The target was Peptidase M4 from Gammaproteobacteria, possibly a single domain of it, with the sequence: MAHESEKDLSSQVLDWVAQGRVLPLDSLLQRYQGRLDGRLLDLEVEQEGDRIIYELEILRQNGQVIEIKLDAATGEWLTDEGH

The starting antibody Fv, with its heavy chain (HC) and light chain (LC) each numbered sequentially, was: VH: DVQLQESGPSLVKPSQTLSLTCSVTGDSITNHVWSWIRKFPGNRLEYMGYVANERNKYYNPSLKSRISITRDTSKNQYYLDLNSVTTEDTATYYCANDNLDYWGQGTLVTVSA VL: DIVLTQSPATLSVTPGNSVSLSCRASQSLLSLVHWYQQKSHESPRLLIKYATILESGIPSRFSGSGSGTDFTLSINSVETEDFGMYFCQQAFSRPPTFGGGTKLEIK

Modelled complex:
């Protein structure tokens, strides 16, 4: 059992990058920096089934706070439900 | 370009409220999120909080209920109020945008009896 | 709060030489570290985002590296305008926290 009891798996991410299971977060932040125009407030790393998720809270320059999820293995920007 | 300028007292007595103003020019304050940061003697920086609007504010838990950050859109200004100051609140106070890439010049506030 | 420890506290260098500044974190930050420069009587200036990404307008002699708990700011061929304070800042979680700084001074 991991010591991160509340689904925060961030301590494992560096090992997963080394194993090729997930992409480095800085690569994804660089890939999306045109769409992520703002300041990262918080990061959580979650597991949903077999999928590892980077969950980002972004404060945009216009004052809007958005939350986004990235598939850590593919880098895919996961679309919000309920649009 | 956006420019920021801090103003307020340079000397405050212990137990009083420290009140500072940041005057913003070059854009409306409603278009950005605004922060306060302070630098203590010895070069330690502390992020204090931000204001985006009346319902979207953040305060560093280390400051708890002592801090309030507000804005006045008609004056294009935002404000810091820090209650119940002690000598440990002596610092240079900076206003800045939320990306921390535009900063004011800073204003030194000394808390002394 | 996440603690960032910068070393050395002071680094003396002759212009033209290269230096590296260290920032160590109390927990893994992945790559979520920013670097700032503050010259005497000036406000801080953002240099590097997310450990490795050079901010627009910053000279290419600056670079960042590291992930996890150990981060480095490197300056190749220090110029006279580079002297001043350098701070790391974690962007992993609120509140943002800063290291204690490294003073870069002329030898």
């Amino acid at each position: 059992m991991a010591h991160e009891s509340e689904k925060d798996l961030s301590s494992q991410v560096l090992d997963w990058v080394a194993q090729g299971r997930v992409l480095p977060l800085d690569s994804l932040l660089q890939r999306y920096q045109g769409r992520l125009d703002g300041r990262l407030l918080d990061l959580e790393v979650e597991q949903e089934g077999d999928r590892i998720i980077y969950e980002l809270e972004i404060l945009r320059q216009n004052g809007q706070v958005i939350e986004i999820k990235l598939d850590a293995a593919t880098g895919e920007w996961l679309t919000d439900e309920g649009h | 370009d956006v420019q920021l300028q801090e103003s307020g007292p340079s000397l405050v007595k212990p137990s009083q409220t420290l009140s500072l103003t940041c005057s913003v020019t070059g854009d409306s304050i409603t278009n950005h999120v605004w922060s306060w940061i302070r630098k203590f003697p010895g070069n330690r920086l502390e992020y204090m909080g931000y204001v985006a609007n009346e319902r979207n504010k953040y305060y560093n838990p280390s400051l708890k209920s002592r801090i309030s950050i507000t804005r006045d859109t008609s004056k294009n200004q935002y404000y810091l109020d820090l209650n119940s100051v002690t000598t440990e609140d002596t610092a240079t106070y900076y206003c800045a945008n939320d990306n921390l890439d535009y900063w004011g010049q800073g204003t030194l506030v000394t808390v002394s009896a | 709060d996440i603690v960032l420890t910068q070393s050395p506290a002071t680094l003396s260098v002759t212009p033209g030489n290269s230096v590296s500044l260290s920032c160590r974190a109390s927990q893994s930050l992945l790559s979520l570290v920013h670097w700032y420069q503050q010259k005497s009587h000036e406000s801080p200036r953002l240099l590097i985002k997310y450990a490795t990404i050079l901010e627009s307008g910053i000279p290419s002699r600056f670079s960042g590296s590291g992930s996890g708990t150990d981060f480095t700011l490197s300056i190749n061929s220090v110029e006279t305008e580079d002297f001043g304070m350098y701070f790391c800042q974690q962007a992993f979680s609120r509140p943002p926290t800063f290291g204690g700084g490294t003073k870069l001074e002329i030898k």

Binding was never measured, and every structure and outcome described here was computed by a model that predicts structures.

The first variant combined HC D98N and LC P96V, and its predicted effect was positive. In CDR-H3, HC Asp98 had rested against target Leu59 and made a backbone hydrogen bond to target Arg39. Asparagine kept both and added hydrogen bonds to Arg39, Gln61 and the Leu59 backbone, while neighboring HC Asn99 also bonded to Gln61. An amide can donate as well as accept hydrogen bonds, which may explain the richer network. LC Val96, like the proline, only grazed Arg39. Neither swap could be credited alone, and both entered the reference, the running best design.

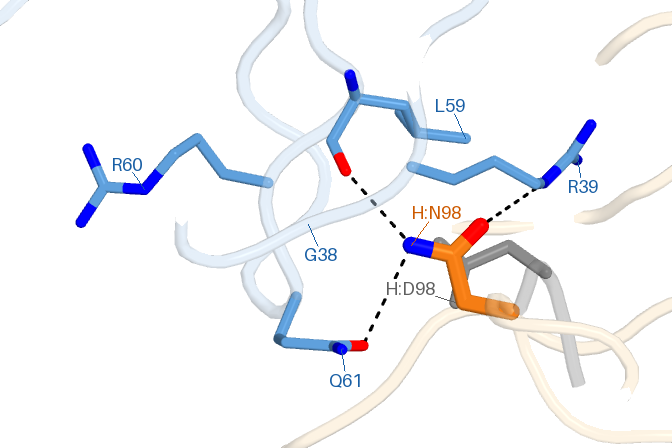
HC D98N beside target Arg39, Leu59 and Gln61, with the old side chain in gray, the new one in orange and target residues in blue. Here and below, any dashes link polar atoms that lie close in one sampled model; the description keeps to bonds found in a majority of the models.

HC N98T was predicted to be tolerated, leaving the reference unchanged. Threonine retained the backbone bond to target Arg39, the contact with Leu59 and a bond to Gln61, but gave up the amide's other bonds. HC His32 replaced HC Asn99 as a partner for Gln61, and HC Ala52 met target Gly63. A small hydroxyl side chain apparently served about as well as the amide.

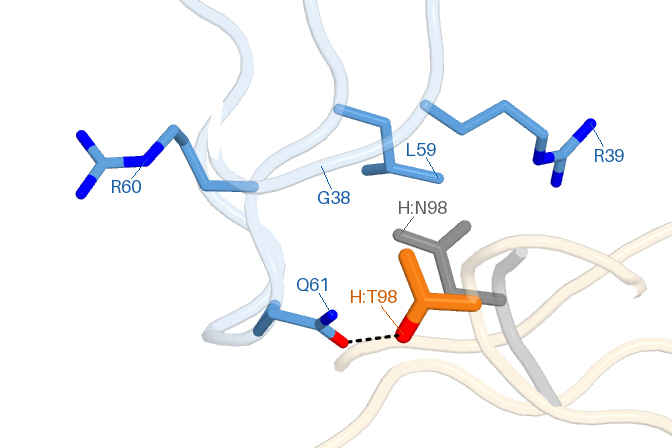
HC N98T near target Arg39, Leu59 and Gln61.

For LC L30F, in CDR-L1, the predicted effect was negative. The leucine had nestled among target Ser10, Val13, Leu25 and Leu43. Phenylalanine reached Val45 but lost Leu25, and a new hydrogen bond from LC Lys49 to target Gln33 did not compensate. This largely hydrophobic patch seemed to fit a branched aliphatic group better than a broad, flat ring.

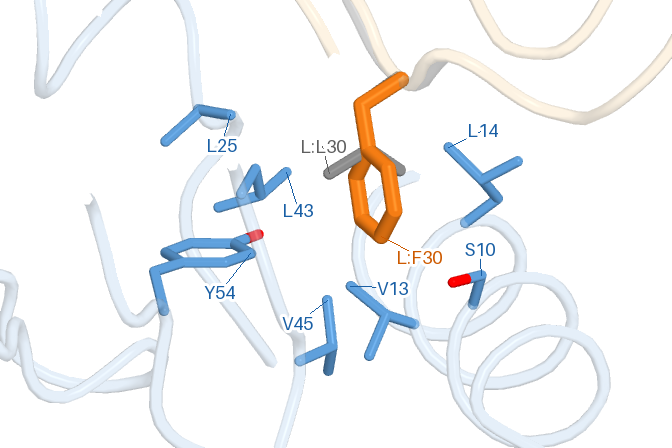
LC L30F among target Ser10, Val13, Leu25, Leu43 and Val45.

The CDR-H2 swap HC N56H was predicted to be severely damaging. The asparagine had hydrogen-bonded to the backbone of target Gly63, and with histidine the complex could not be modelled reliably. The larger ring may have been unable to offer the same bonding geometry so close to the target's main chain.

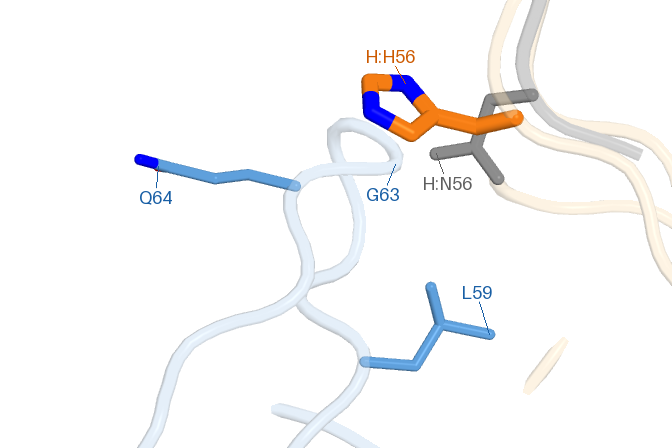
HC N56H near target Leu59, Gly63 and Gln64.

Pairing HC Y50D with LC S31R had a strongly negative predicted effect. HC Tyr50 had lain against target Leu59 and LC Ser31 against target Asp26, but the variant yielded no dependable binding arrangement. Aspartate would put a charge beside a hydrophobic residue, while arginine, although complementary to Asp26 in charge, needs far more room than serine. Either could have been responsible.

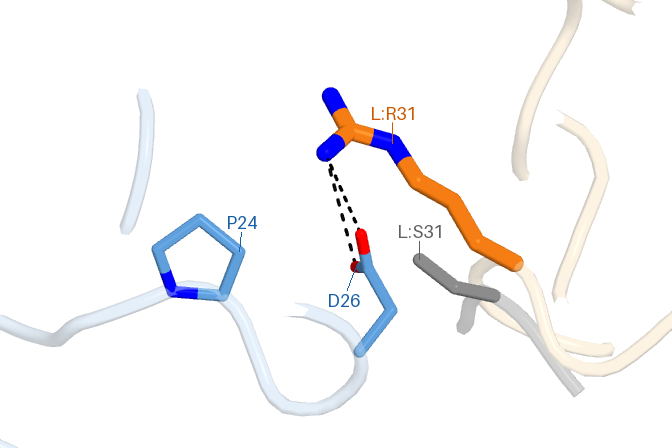
LC S31R beside target Pro24 and Asp26.

HC N99D was predicted to be advantageous and was carried into the reference. Aspartate preserved this CDR-H3 position's hydrogen bond to target Gln61, and HC Ala52 gained contact with target Gly63. A carboxylate is a strong acceptor for a glutamine amide, and its charge may also have suited nearby target Arg39, although no salt bridge was seen.

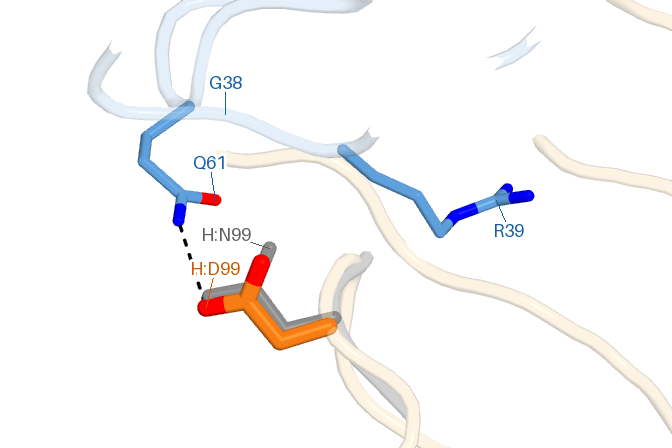
HC N99D with target Gly38, Arg39 and Gln61.

The next variant, LC A91G in CDR-L3, was predicted to be damaging. Alanine and glycine both made only marginal contact with target Leu40, and LC Leu30 even gained contact with target Ser10, so the contacts did not explain the decline. Removing the methyl group may have loosened the loop.

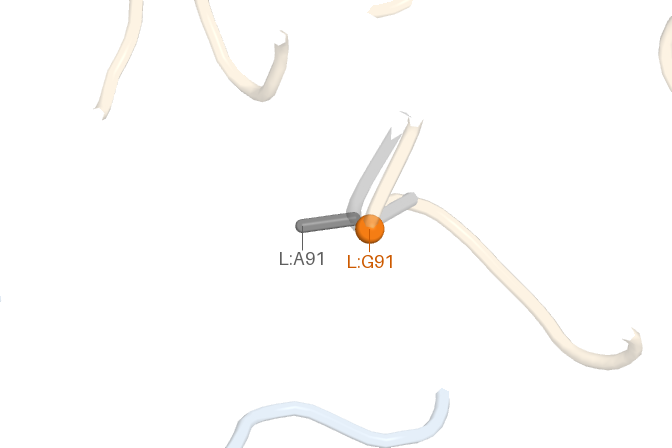
LC A91G, with no target residue close enough to be drawn.

With LC S31G and LC R94K together, the predicted effect was strongly negative. LC Arg94 had anchored CDR-L3 to the target's strands, lying against Leu41, making backbone hydrogen bonds to Leu41 and Asp42, and forming salt bridges with Asp42 and Glu57. The variant could not be placed on the target with confidence. Lysine keeps the charge but lacks the broad guanidinium group that readily bridges carboxylates, and glycine removes the side chain that met target Asp26. Their shares of the loss remained unresolved.

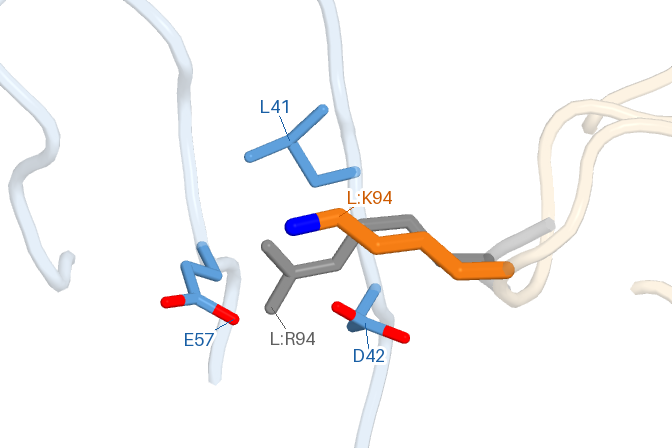
LC R94K, overlaid on the reference pose, with target Leu41, Asp42 and Glu57.

LC L30P was predicted to be highly damaging. The leucine had been in contact with target Val13, Leu25 and Leu43, whereas proline left the binding mode uncertain. Proline has less reach and constrains the backbone, so it probably filled the patch poorly or distorted CDR-L1. Together with the phenylalanine result, this suggested that shape mattered here as well as hydrophobicity.

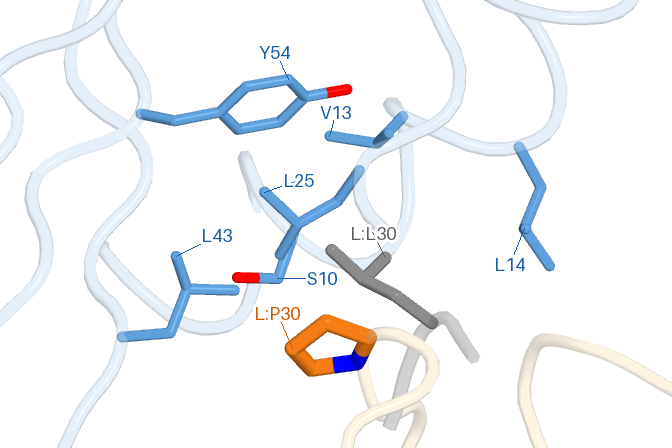
LC L30P, overlaid on the reference pose, among target Val13, Leu25 and Leu43.

A positive effect was predicted for HC R55G, which joined the reference. Neither arginine nor glycine at this CDR-H2 position touched the target consistently, so the contacts offered no explanation. Glycine can adopt backbone angles that strain other residues and may have eased the loop's turn.

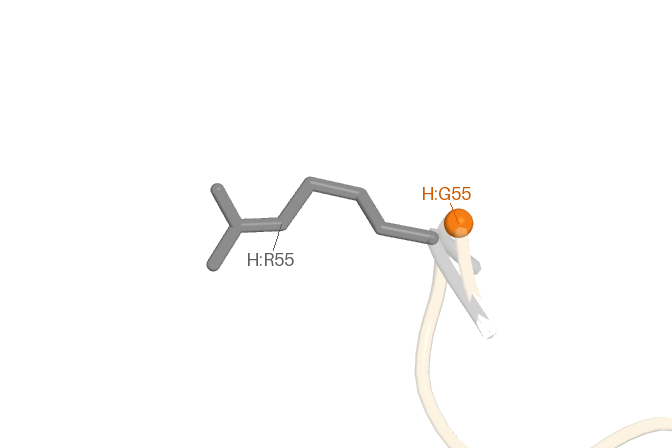
HC R55G, with no target residue near enough to appear.

LC P95L, in CDR-L3, was predicted to be tolerated and was not retained. Neither residue had a lasting contact with the target. Elsewhere, HC Val33 gained a main-chain hydrogen bond with target Gln61 and HC Asn98 settled against Arg39, while LC Leu30 lost target Leu43 and LC Leu32 lost Leu25 and Leu40. Gains on one chain may have offset losses on the other.

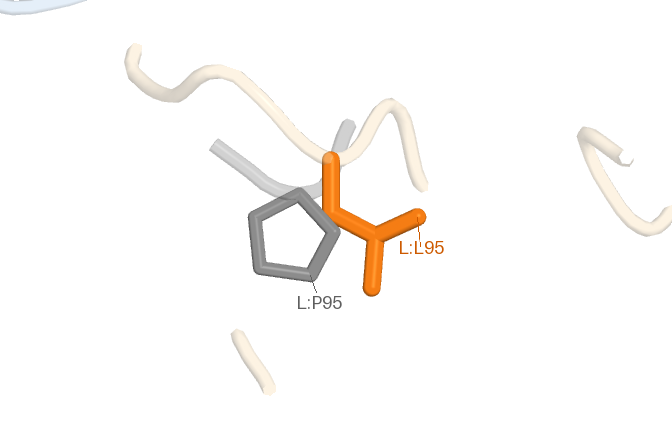
LC P95L, with no target residue within drawing range.

The CDR-H1 pair HC H32K and HC V33A was predicted to be severely damaging. Lysine, like histidine, merely brushed target Gln61, and alanine still touched Leu59 as valine had, but HC Asn98 lost its hydrogen bond to Gln61. Reduced cover over Leu59 or the added charge could have unsettled this region, although the modest contact changes hardly accounted for so large a decline.

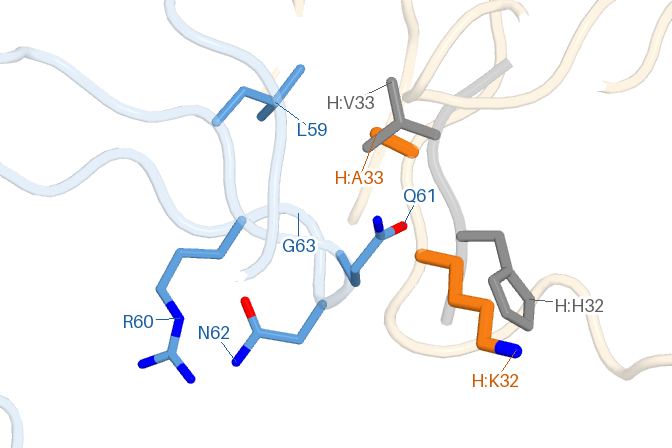
HC V33A and HC H32K near target Leu59, Gln61 and Gly63.

Combining HC H32N with LC F92R had a neutral predicted effect, and the reference stood. HC position 32 stayed on the fringe of target Gln61. In CDR-L3, LC Phe92 had leaned on target Ser10 and Leu43. Arginine exchanged that packing for hydrogen bonds to Ser10 and the Leu43 backbone, while preserving the main-chain pairing with Leu43. HC Val33 gained contact with Gln61 and LC Thr52 bonded to target Asp26, but LC Arg94 lost its backbone bond and salt bridge to Asp42. These changes appeared to balance.

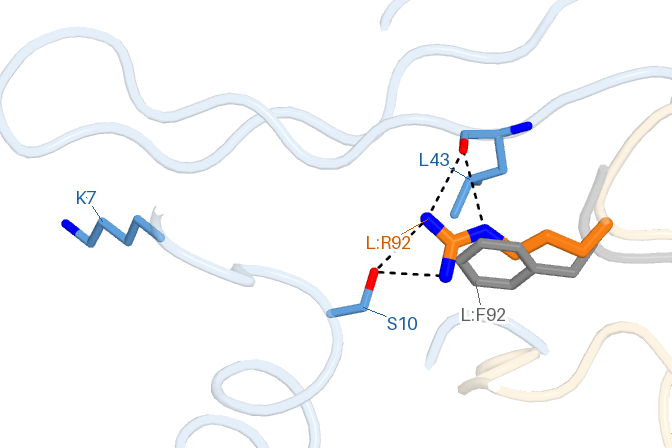
LC F92R beside target Lys7, Ser10 and Leu43.

A variant carrying HC N98V and LC S31G had a sharply negative predicted effect. No trustworthy complex emerged. Valine could not reproduce the side-chain hydrogen bonds of HC Asn98 around target Arg39, Leu59 and Gln61, and glycine removed the serine side chain beside target Asp26. This variant alone could not apportion the damage.

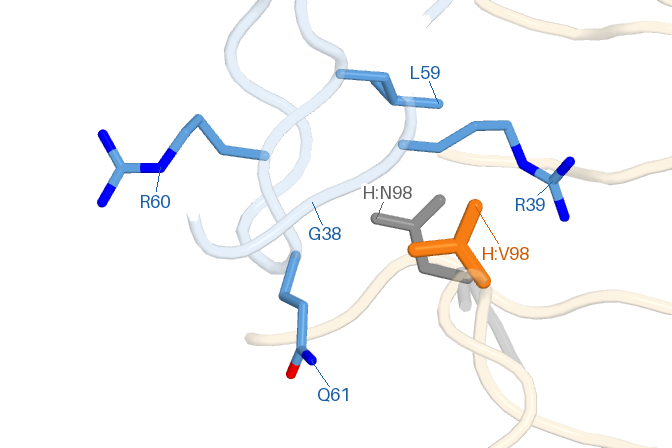
HC N98V with target Arg39, Leu59 and Gln61.

HC V33I was predicted to be damaging. Valine had touched target Leu59, and isoleucine extended to Gln61 and Gly63 as well. HC Asn98 also gained packing with Gln61, and LC Tyr50 with target Asp26. More contact thus did not mean a better design, perhaps because the extra carbon crowded the target's polar loop.

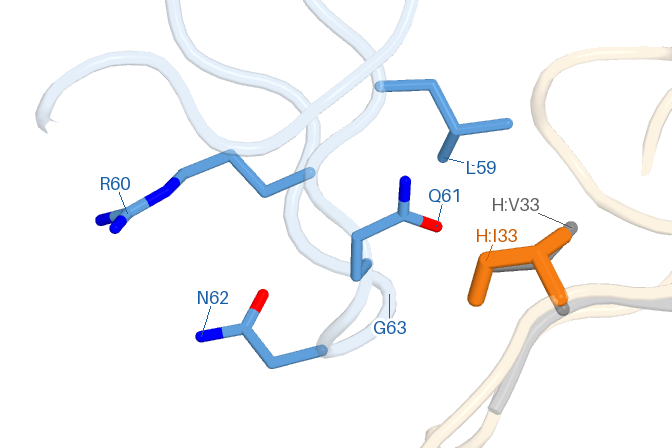
HC V33I against target Leu59, Gln61 and Gly63.

For HC Y50T, the predicted effect was strongly negative. The CDR-H2 tyrosine had covered target Leu59, and threonine gave no well-defined complex. Threonine also carries a hydroxyl, so the missing feature was probably the aromatic ring's reach and surface. That reading fitted the earlier variant with aspartate here, which had also lacked the ring.

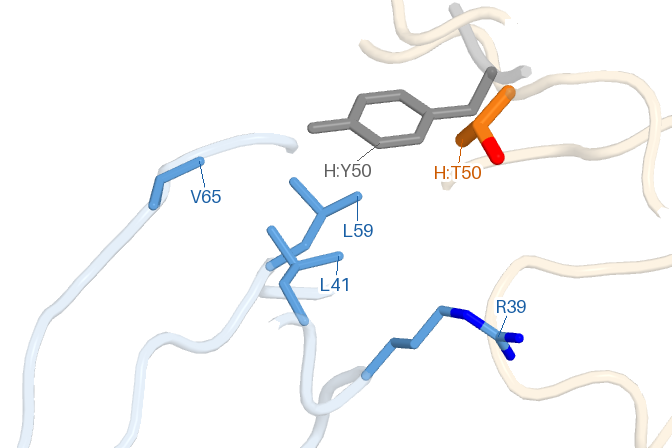
HC Y50T near target Arg39, Leu41, Leu59 and Val65.

HC V33H together with LC Y50F was predicted to be highly damaging. HC Val33 had contacted target Leu59, and LC Tyr50, in CDR-L2, had contacted target Leu29. The variant's position on the target was left in doubt. Histidine brought a polar ring to a site where isoleucine had already fared worse, while phenylalanine removed only a hydroxyl. The former seemed the likelier cause, but neither was tested alone.

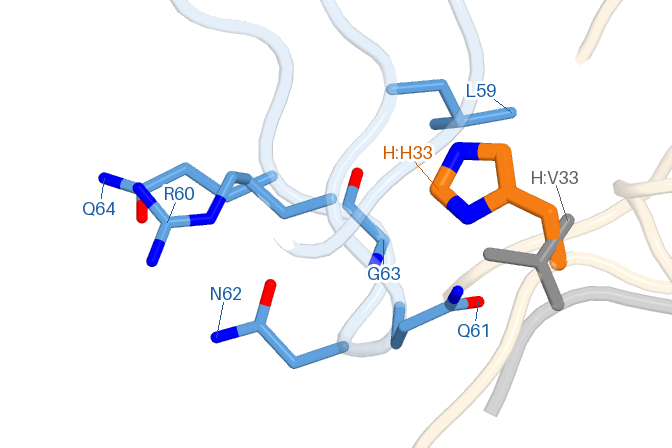
HC V33H, overlaid on the reference pose, near target Leu59, Gln61 and Gly63.

On its own, HC N98V had a strongly negative predicted effect. Valine kept the backbone bond to target Arg39 and lay against Arg39 and Leu59, but the asparagine's other hydrogen bonds disappeared. Although LC Tyr50 gained target Leu40, HC Tyr47 lost its bond to Arg39, and LC Arg94 lost its packing and main-chain pairing with target Leu41. Since the similarly shaped threonine had been tolerated, a polar group able to bond to Gln61 was probably what mattered. This swap could therefore have accounted for the earlier loss when paired with LC S31G.

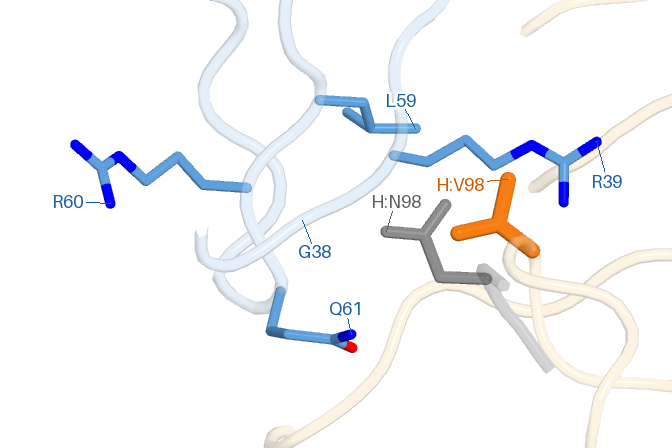
HC N98V among target Gly38, Arg39, Leu59 and Gln61.

The best design overall carried HC R55G, D98N and N99D with LC P96V. It was predicted to be far better than the start, with a confidently modelled interface, and its sequence was: VH: DVQLQESGPSLVKPSQTLSLTCSVTGDSITNHVWSWIRKFPGNRLEYMGYVANEGNKYYNPSLKSRISITRDTSKNQYYLDLNSVTTEDTATYYCANNDLDYWGQGTLVTVSA VL: DIVLTQSPATLSVTPGNSVSLSCRASQSLLSLVHWYQQKSHESPRLLIKYATILESGIPSRFSGSGSGTDFTLSINSVETEDFGMYFCQQAFSRPVTFGGGTKLEIK

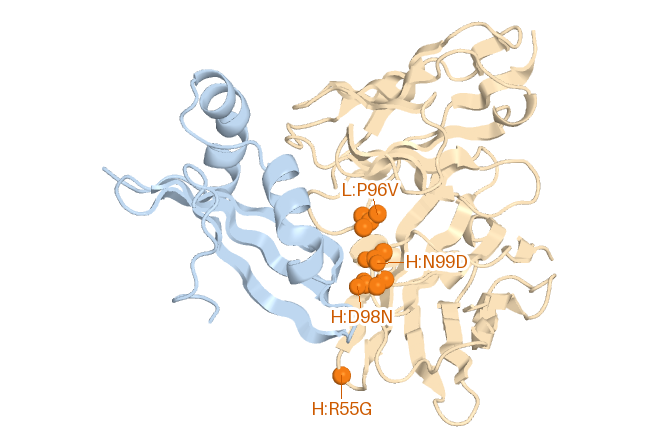
The final complex, with the target in pale blue, the binder in pale orange and the side chains that differ from the start as orange spheres.

Around target Arg39, Leu59 and Gln61, the predictions favored hydrogen bonding alongside closely fitted hydrophobic cover. This meant a small, neutral polar residue at HC 98 (asparagine or threonine), aspartate at HC 99, and the compact HC Val33 and aromatic HC Tyr50 over Leu59. Framework HC Tyr47 also bonded to Arg39. Near target Gly63, asparagine was preferred to histidine at HC 56, and glycine to arginine at the noncontacting HC 55.

On the light-chain side, the favored design set LC Leu30 and LC Leu32 against the hydrophobic patch of target Val13, Leu25, Leu40 and Leu43. LC Ser31, Tyr50 and Ile53 met the helix at target Asp26, Leu29 and Gln30, respectively. CDR-L3 paired its backbone with target Leu41 and Leu43, and LC Arg94 bridged Asp42 and Glu57, while LC 92 appeared to accept either phenylalanine or arginine. The predictions argued against valine at HC 98, loss of the ring at HC 50, extra bulk at HC 33, phenylalanine or proline at LC 30, and glycine at LC 91. Replacing LC Ser31, Tyr50 or Arg94 also looked risky, although those swaps were only ever tested alongside others.